Designing a nanobody against ribosome-binding factor A

The target is ribosome-binding factor A from Bacteroidota: MESTRQKKVSKVYQQELGIYFQRNGSSFAKGGMITVTAVRVSPDLGVAKVYLSIFAVADKQAVLKEIKERDWEVRKYLASERPEMRVVPELQFYIDDSLDHIERIDELLKGG

The starting nanobody, numbered sequentially along its chain: EVQLVESGGGLVEAGGSLRLSCVASGLVSELNNMAWFRQVPGQEREFVSHIVIGTGYTYYADSVKGRFTISRDNAKNAMYLQMNELKPDDTAVYYCAASRLLEDDDGDDYFKLFWGQGTQVTVSS

A model of the two together, with the target as the first chain:
């Protein structure tokens, strides 16, 4: 269960990371789009789980891997945009596959 | 629990417009995303558009980009799909979907997906 403080911090990071990936997403996902669909911070605010929907790319896992390899760029952005937060969390990136559930609807129609 | 109710479907001639609505109720305070999907009987459910709650960022399937616009009214927990320049190929049942990030008993995060009942859109030639 998230505290009120965790929820507020999560919303701030979701907004800032959303802006970051809107502006810089093409450097990770050529021709694709990256959206931040959720952020959840740990109770001590030291870790942030960042959930990403990645669209219009052939290999979402390759994009995710590049984001993880370049997390220092993302953390630098957060530090510069929100210095009042004092501590930039460790970022853990995950794919939000909730919008990909169409594969489970009808196996007989997998011709596409 | 979250309940989603779509409305605004109907019959329209090619080139026409419709506006779909989806109203969310119940435990809606922490929804993460809302989306539109559509399905023709005998085919896979197809992604149409989504909007990230809070940030307002939107994304569209290529087949509808430029013709459809997703929007949201935060105060009403409502999402809309403005469909312009409709084509017979847009004929389908349109579903509202919403997702919420939850934590299970072991502390692991998962997304729970909620679906509406669907609203029929028929585009005649």
């Amino acid at each position: 269960m998230e505290s009120t403080r965790q929820k507020k911090v999560s919303k701030v990071y979701q907004q800032e990371l959303g802006i970051y990936f809107q502006r810089n997403g093409s450097s990770f996902a050529k021709g694709g789009m990256i959206t931040v669909t959720a952020v959840r911070v740990s109770p001590d605010l030291g870790v942030a789980k960042v959930y990403l929907s990645i669209f219009a790319v052939a290999d979402k896992q390759a994009v995710l891997k590049e984001i993880k390899e370049r997390d220092w760029e993302v953390r630098k952005y957060l530090a510069s945009e929100r210095p009042e937060m004092r501590v930039v969390p460790e970022l853990q990136f995950y794919i939000d596959d909730s919008l990909d559930h169409i594969e489970r609807i009808d196996e007989l129609l997998k011709g596409g | 629990e979250v309940q989603l109710v779509e409305s605004g479907g109907g019959l329209v001639e090619a080139g026409g417009s419709l506006r779909l609505s989806c109203v969310a109720s119940g435990l809606v305070s922490e929804l993460n995303n809302m989306a539109w999907f559509r399905q023709v009987p005998g085919q896979e459910r197809e992604f149409v558009s989504h909007i990230v709650i809070g940030t307002g960022y939107t994304y569209y399937a290529d087949s509808v980009k430029g013709r459809f616009t997703i929007s949201r009214d935060n105060a009403k927990n409502a999402m809309y799909l403005q469909m312009n320049e409709l084509k017979p190929d847009d004929t389908a049942v349109y579903y509202c979907a919403a997702s919420r990030l939850l934590e299970d008993d072991d502390g692991d995060d998962y997304f729970k997906l909620f679906w509406g009942q669907g609203t029929q859109v028929t585009v005649s030639s």

All structures and binding effects described here, however plausible, are computed predictions and have not been measured.

Problem: What's the binding verdict on F111K in the starting nanobody?

Solution: Unfavorable, with much weaker binding predicted. In the parent, meaning the best design so far, F111 of CDR3 lies against the target's Y51, D96 and S98. With lysine there, the nanobody has no reliable placement on the target. A positive charge might seem a good match for D96, but a thin, flexible chain probably cannot replace the ring's broad surface. The mutation is dropped.

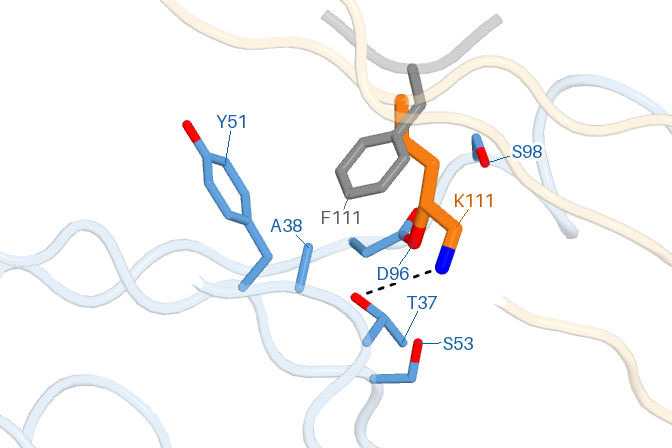
F111K near target residues Y51, D96 and S98, with the old side chain in gray, the new one in orange and the target's residues in blue. In every panel, a dashed line is a polar contact in that particular model; the text counts only contacts that most of the models share.

Problem: Is L101W a good idea or a bad idea for binding?

Solution: A bad idea, as predicted binding drops sharply. The parent's L101, also in CDR3, rests against the target's R40 and Y51 and hydrogen-bonds to R40 through its backbone. The tryptophan design yields no trustworthy bound structure. The large double ring may not fit where the backbone sits so close to the target, and leucine stays.

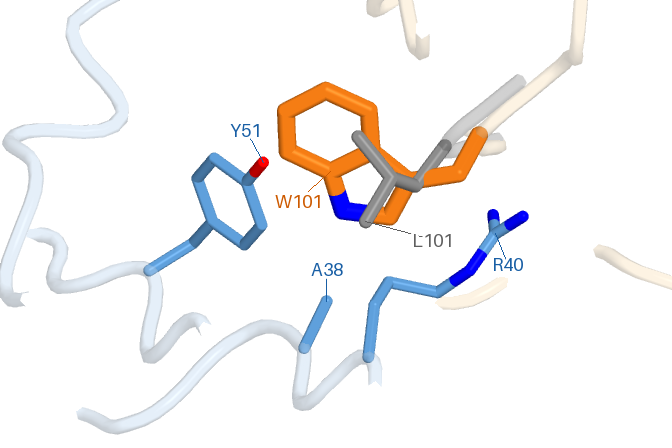
L101W beside the target's A38, R40 and Y51.

Problem: Would you expect L101F to help this binder engage the target?

Solution: No, it should hinder engagement. Phenylalanine is hydrophobic like leucine and smaller than tryptophan, yet leucine's contacts with the target's R40 and Y51 again give way to an uncertain binding arrangement. Shape seems to matter here, since a rigid, flat ring fills space differently from a branched chain. The parent is unchanged.

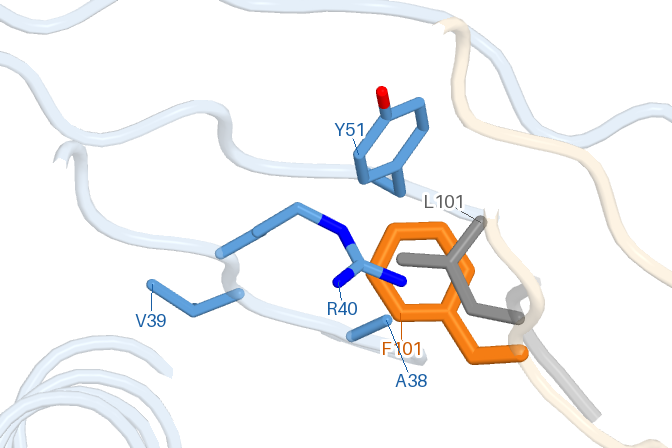
L101F with target residues A38, V39, R40 and Y51.

Problem: What's the verdict on making E30A, D109W and F111Y together?

Solution: Unfavorable, with a large predicted loss of binding. In the parent, E30 of CDR1 forms a salt bridge with the target's K7, though it also lies near the like-charged E2. D109 of CDR3 pairs with the target's R40 and K49, hydrogen-bonds to Y51, and nestles against R40 and Y51. The mutations remove both acids and add a hydroxyl to the ring at 111, and no dependable complex emerges. The blame cannot be divided from this design alone, and all three are discarded.

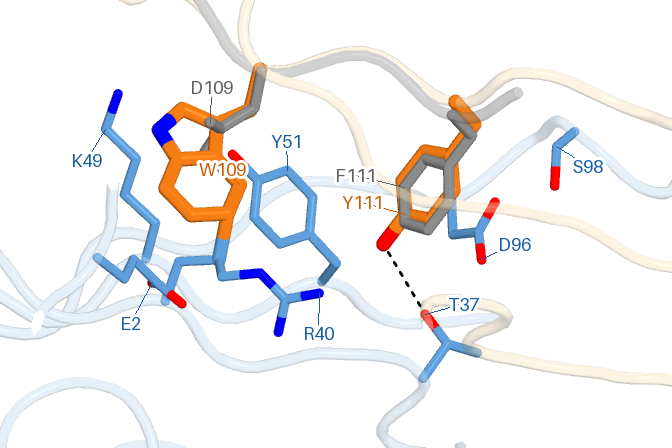
F111Y and D109W among the target's R40, K49, Y51, D96 and S98.

Problem: How about L102V: good idea or bad idea?

Solution: Neither, really. Predicted binding holds steady. Leucine at this CDR3 position only grazes the target's R40, and valine does the same, so shortening it probably costs little. Elsewhere, the binder's L113 gains contact with the target's S98, while the binder's H50 and V52 lose their packing on the target's F55 and T37, respectively. The parent stays as it is.

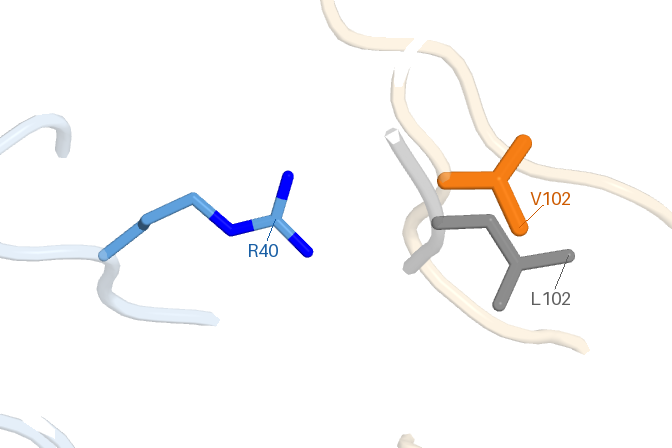
L102V next to the target's R40.

Problem: Would you expect L101Y to help the nanobody engage?

Solution: No, it should hinder engagement severely. Leucine's fit against the target's R40 and Y51 is replaced by a complex that cannot be modelled with confidence. All three aromatic replacements have now lost to leucine, which suggests that this spot has no room for a ring. L101 remains.

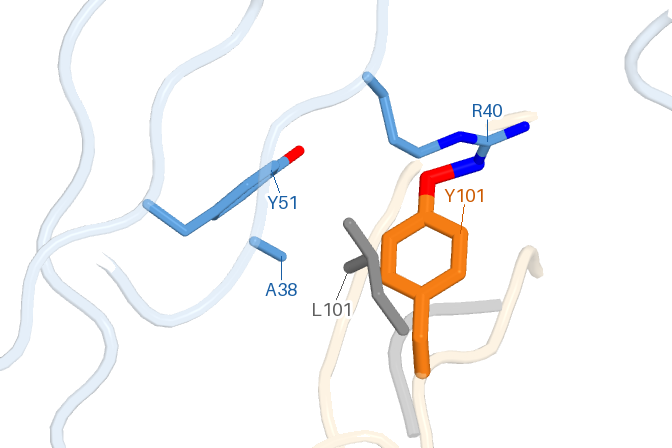
L101Y alongside target residues A38, R40 and Y51.

Problem: What's the binding verdict on F111L?

Solution: Unfavorable, with weaker binding predicted. Leucine still meets the target's Y51 and D96 but no longer reaches S98, and the nanobody shifts. The binder's N33 gains a hydrogen bond to the target's T37 backbone, and its F47 and Y59 pick up the target's M33 and T35. However, the binder's E30 loses its salt bridge to K7, and H50 comes away from the target's F55 and L99. The smaller side chain probably underfills the site, so phenylalanine is retained.

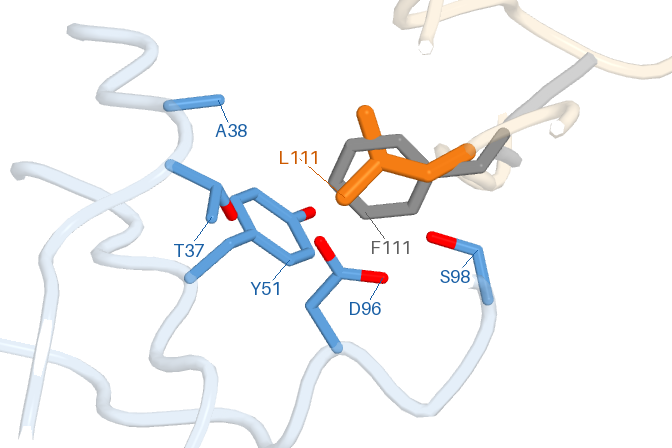
F111L facing the target's Y51, D96 and S98.

Problem: L101P, G107R and D109L in one design: good idea or bad idea?

Solution: A bad idea, since predicted binding drops. Proline at 101 keeps none of leucine's steady contacts, including the backbone hydrogen bond to the target's R40. Arginine at 107 merely brushes the target's M1, K49 and Y51, where glycine made no lasting contact. Leucine at 109 still lies against R40 and Y51, and bonds to Y51 through a backbone atom, but cannot form the aspartate's salt bridges. The binder's D108 takes over the pairing with K49, while E30 loses K7. Weaker anchoring around R40 is a plausible cause, though no mutation is isolated and none is kept.

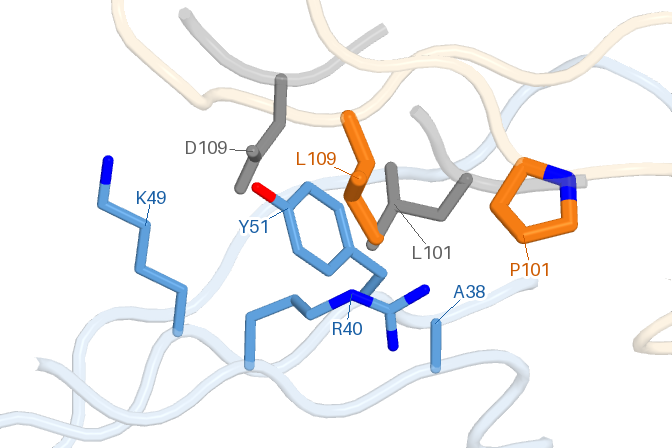
D109L and L101P near target residues R40, K49 and Y51.

Problem: Would you expect L102I, E103D and F111L together to help?

Solution: No, they should hinder engagement. Position 102 loses its faint contact with the target's R40, and position 103 skims M1 and R40 with either acid. Leucine at 111 holds only the target's D96, giving up Y51 and S98. The nanobody shifts, gaining contacts with the target's T35, S98 and T37 backbone, while CDR2 loses contacts with F55, T37 and the I19 backbone. F111L is unfavorable alone, so it is the likeliest cause. The parent stands.

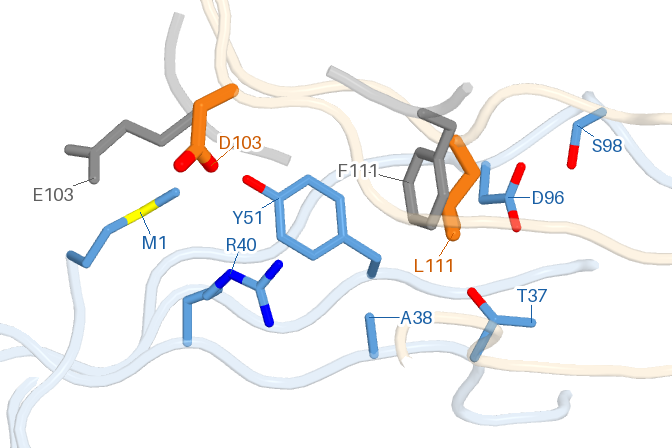
F111L and E103D with the target's M1, R40, Y51, D96 and S98.

Problem: What's the binding verdict on D109K?

Solution: Unfavorable, with far weaker binding expected. The parent's aspartate forms salt bridges with the target's R40 and K49 and a hydrogen bond with Y51. Lysine brings a positive charge to this already positive patch, and no convincing bound structure results. Repulsion in place of attraction is the natural explanation, and D109 stays.

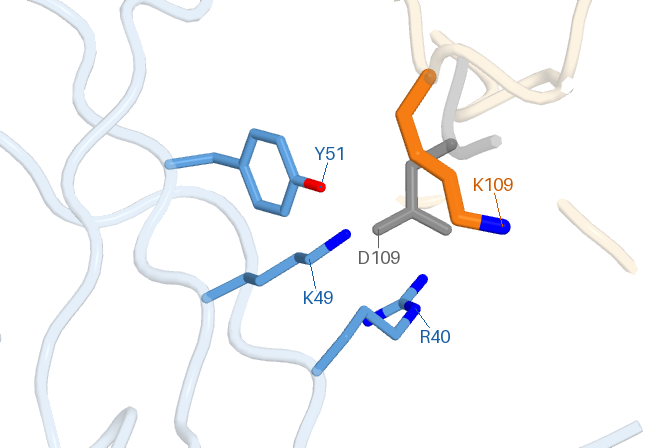
D109K beside the target's R40, K49 and Y51.

Problem: Is S99T a good idea or a bad idea for binding?

Solution: A good idea, as predicted affinity rises a great deal. Serine at this CDR3 position has only glancing contact with the target's S98, whereas threonine packs against the target's L99. Threonine keeps the hydroxyl and adds a methyl group, which probably suits that hydrophobic neighbor, and its branching may also steady the loop. The gain comes even though the binder's Y57 loses a hydrogen bond to the target's I19 backbone. This design becomes the parent.

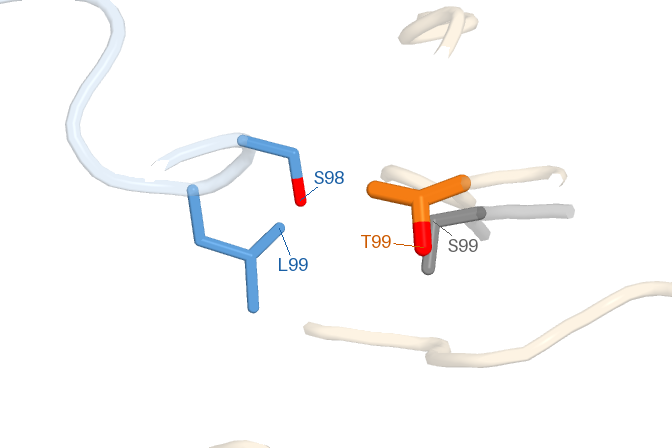
S99T next to target residues S98 and L99.

Problem: With T99 in place, would you expect F111Y to help?

Solution: No, it should hinder engagement greatly. Tyrosine preserves phenylalanine's packing on the target's Y51, D96 and S98 and even adds hydrogen bonds to T37 and D96, so the contacts do not explain the loss. One possibility is that burying the hydroxyl costs more in lost bonds to water than the new bonds repay. The mutation is not carried forward.

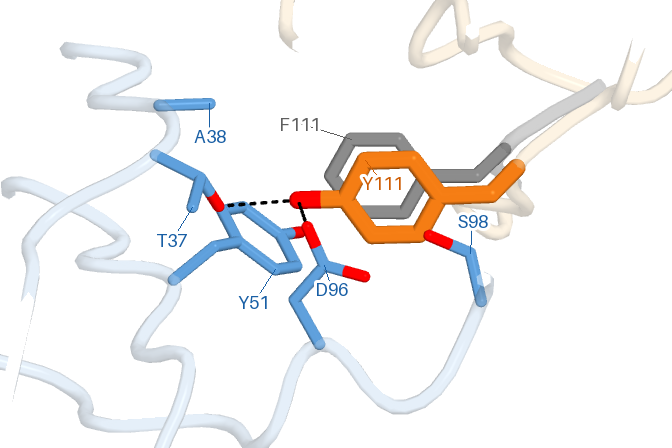
F111Y among the target's T37, Y51, D96 and S98.

Problem: What's the binding verdict on F111W?

Solution: Favorable, with stronger binding predicted. Tryptophan covers the same target residues as phenylalanine: Y51, D96 and S98. Compared with the parent, hydrogen bonds appear from the binder's N32 to the target's T37 backbone, from the binder's I53 backbone to the target's Q14, and from the binder's T99 to the target's S98. Taken with lysine, leucine and tyrosine, this suggests that the site prefers a broad aromatic face without a hydroxyl at its tip. W111 joins T99 in the new parent.

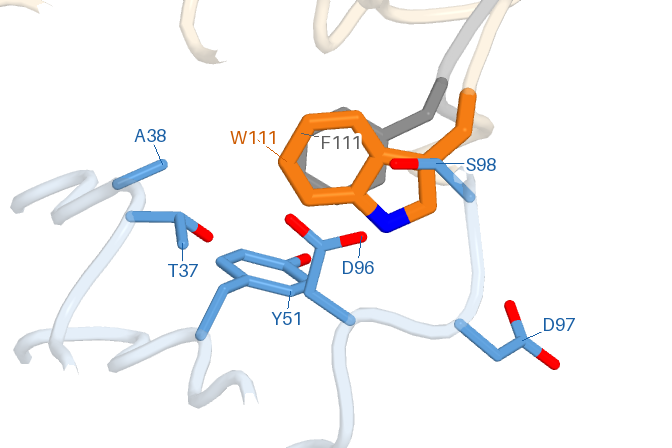
F111W with target residues Y51, D96, D97 and S98.

Problem: On the parent carrying T99 and W111, is L102V a good idea or a bad one?

Solution: Neither, with predicted binding about the same. Valine, like leucine, makes only marginal contact with the target's R40, and nothing else at the interface changes. This position seems too peripheral for the size difference to matter. The parent keeps its leucine.

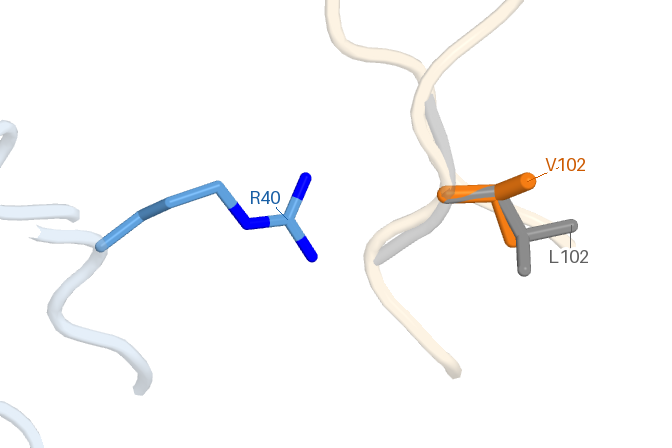
L102V shown with the target's R40.

Problem: Would you expect T58I, Y59D and L102I together to help?

Solution: No, they should hinder engagement. In CDR2, the parent's Y59 lies against the target's M33 and F55, while aspartate hardly reaches F55. Isoleucine at 58 loses threonine's light touch on M33, and position 102 still just grazes R40. The binder's Y57 leaves the target's G18 and Q22 for M33, T35 and F55, as if filling the vacancy. Replacing a ring with a charge on a hydrophobic patch is a likely cause, although Y59D is not tested alone. All three mutations are dropped.

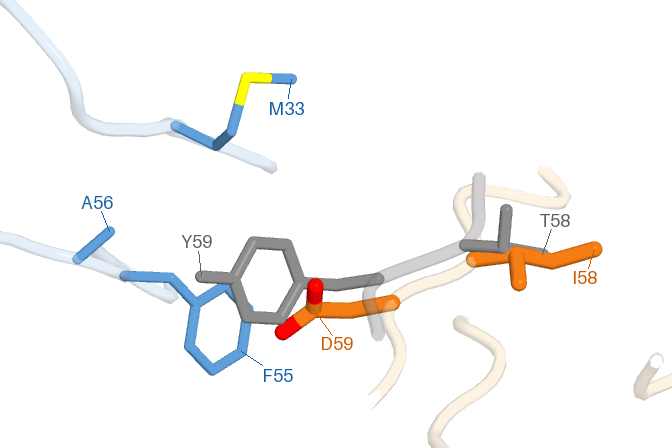
Y59D and T58I near the target's M33, F55 and A56.

Problem: What's the binding verdict on combining V28T, G54L and L102V?

Solution: Favorable, with tighter binding predicted. Position 28 in CDR1 has no lasting target contact before or after, and position 102 remains at the fringe of the target's R40. In CDR2, glycine at 54 only skims the target's Q15, whereas leucine packs against K11 and Q14 on the same helix, probably using the nonpolar stretches of their side chains. The binder's E30 gains a salt bridge with K11 and its T55 packs on Q15, while the I53 backbone bond to Q14 disappears. The contacts point toward G54L, but the credit belongs to the combination, and all three are kept.

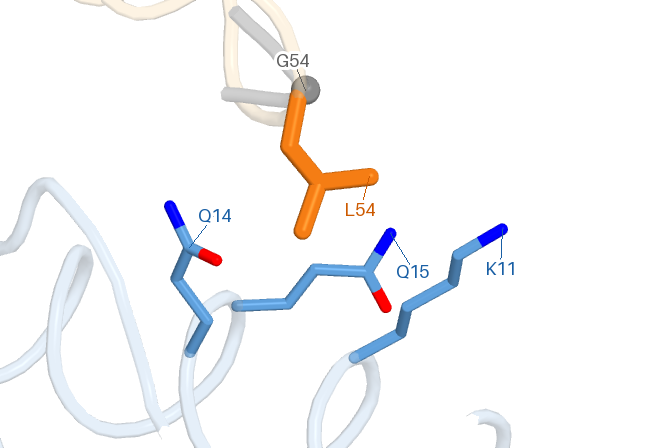
G54L beside target residues K11, Q14 and Q15.

The best design overall carries V28T, G54L, S99T, L102V and F111W. It has a confidently modelled interface and is predicted to bind far better than the starting nanobody.

Its sequence is: EVQLVESGGGLVEAGGSLRLSCVASGLTSELNNMAWFRQVPGQEREFVSHIVILTGYTYYADSVKGRFTISRDNAKNAMYLQMNELKPDDTAVYYCAATRLVEDDDGDDYWKLFWGQGTQVTVSS

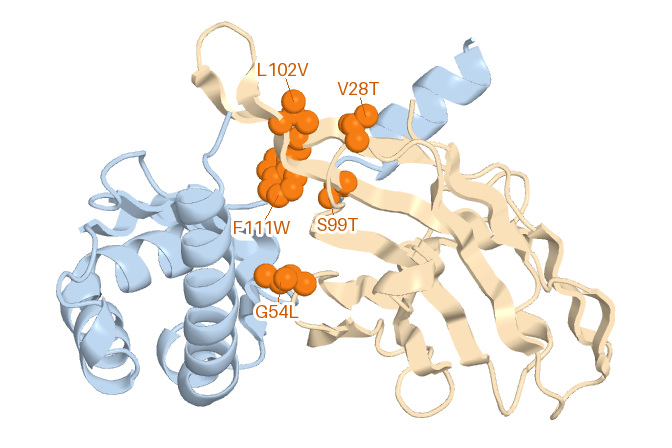
The whole final complex, with the target in pale blue, the binder in pale orange and the side chains that differ from the start as orange spheres.

The predictions favor a binder that grips the target's strands and neighboring loop through CDR3. They favor tryptophan at binder position 111 over the target's Y51, D96 and S98, threonine at 99 against S98 and L99, leucine at 101 against R40 and Y51, and aspartate at 109 to pair with R40 and K49. On evidence from combined mutations, they also favor keeping the binder's Y59 on the target's M33 and F55, and placing leucine at 54 against K11 and Q14. Position 102 accepts leucine or valine equally well.

The predictions argue against aromatic rings at 101, a positive charge at 109, and lysine, leucine or tyrosine at 111. For this target, they reward side chains of well-matched shape and charge, and extra hydrogen bonds alone do not guarantee a better design.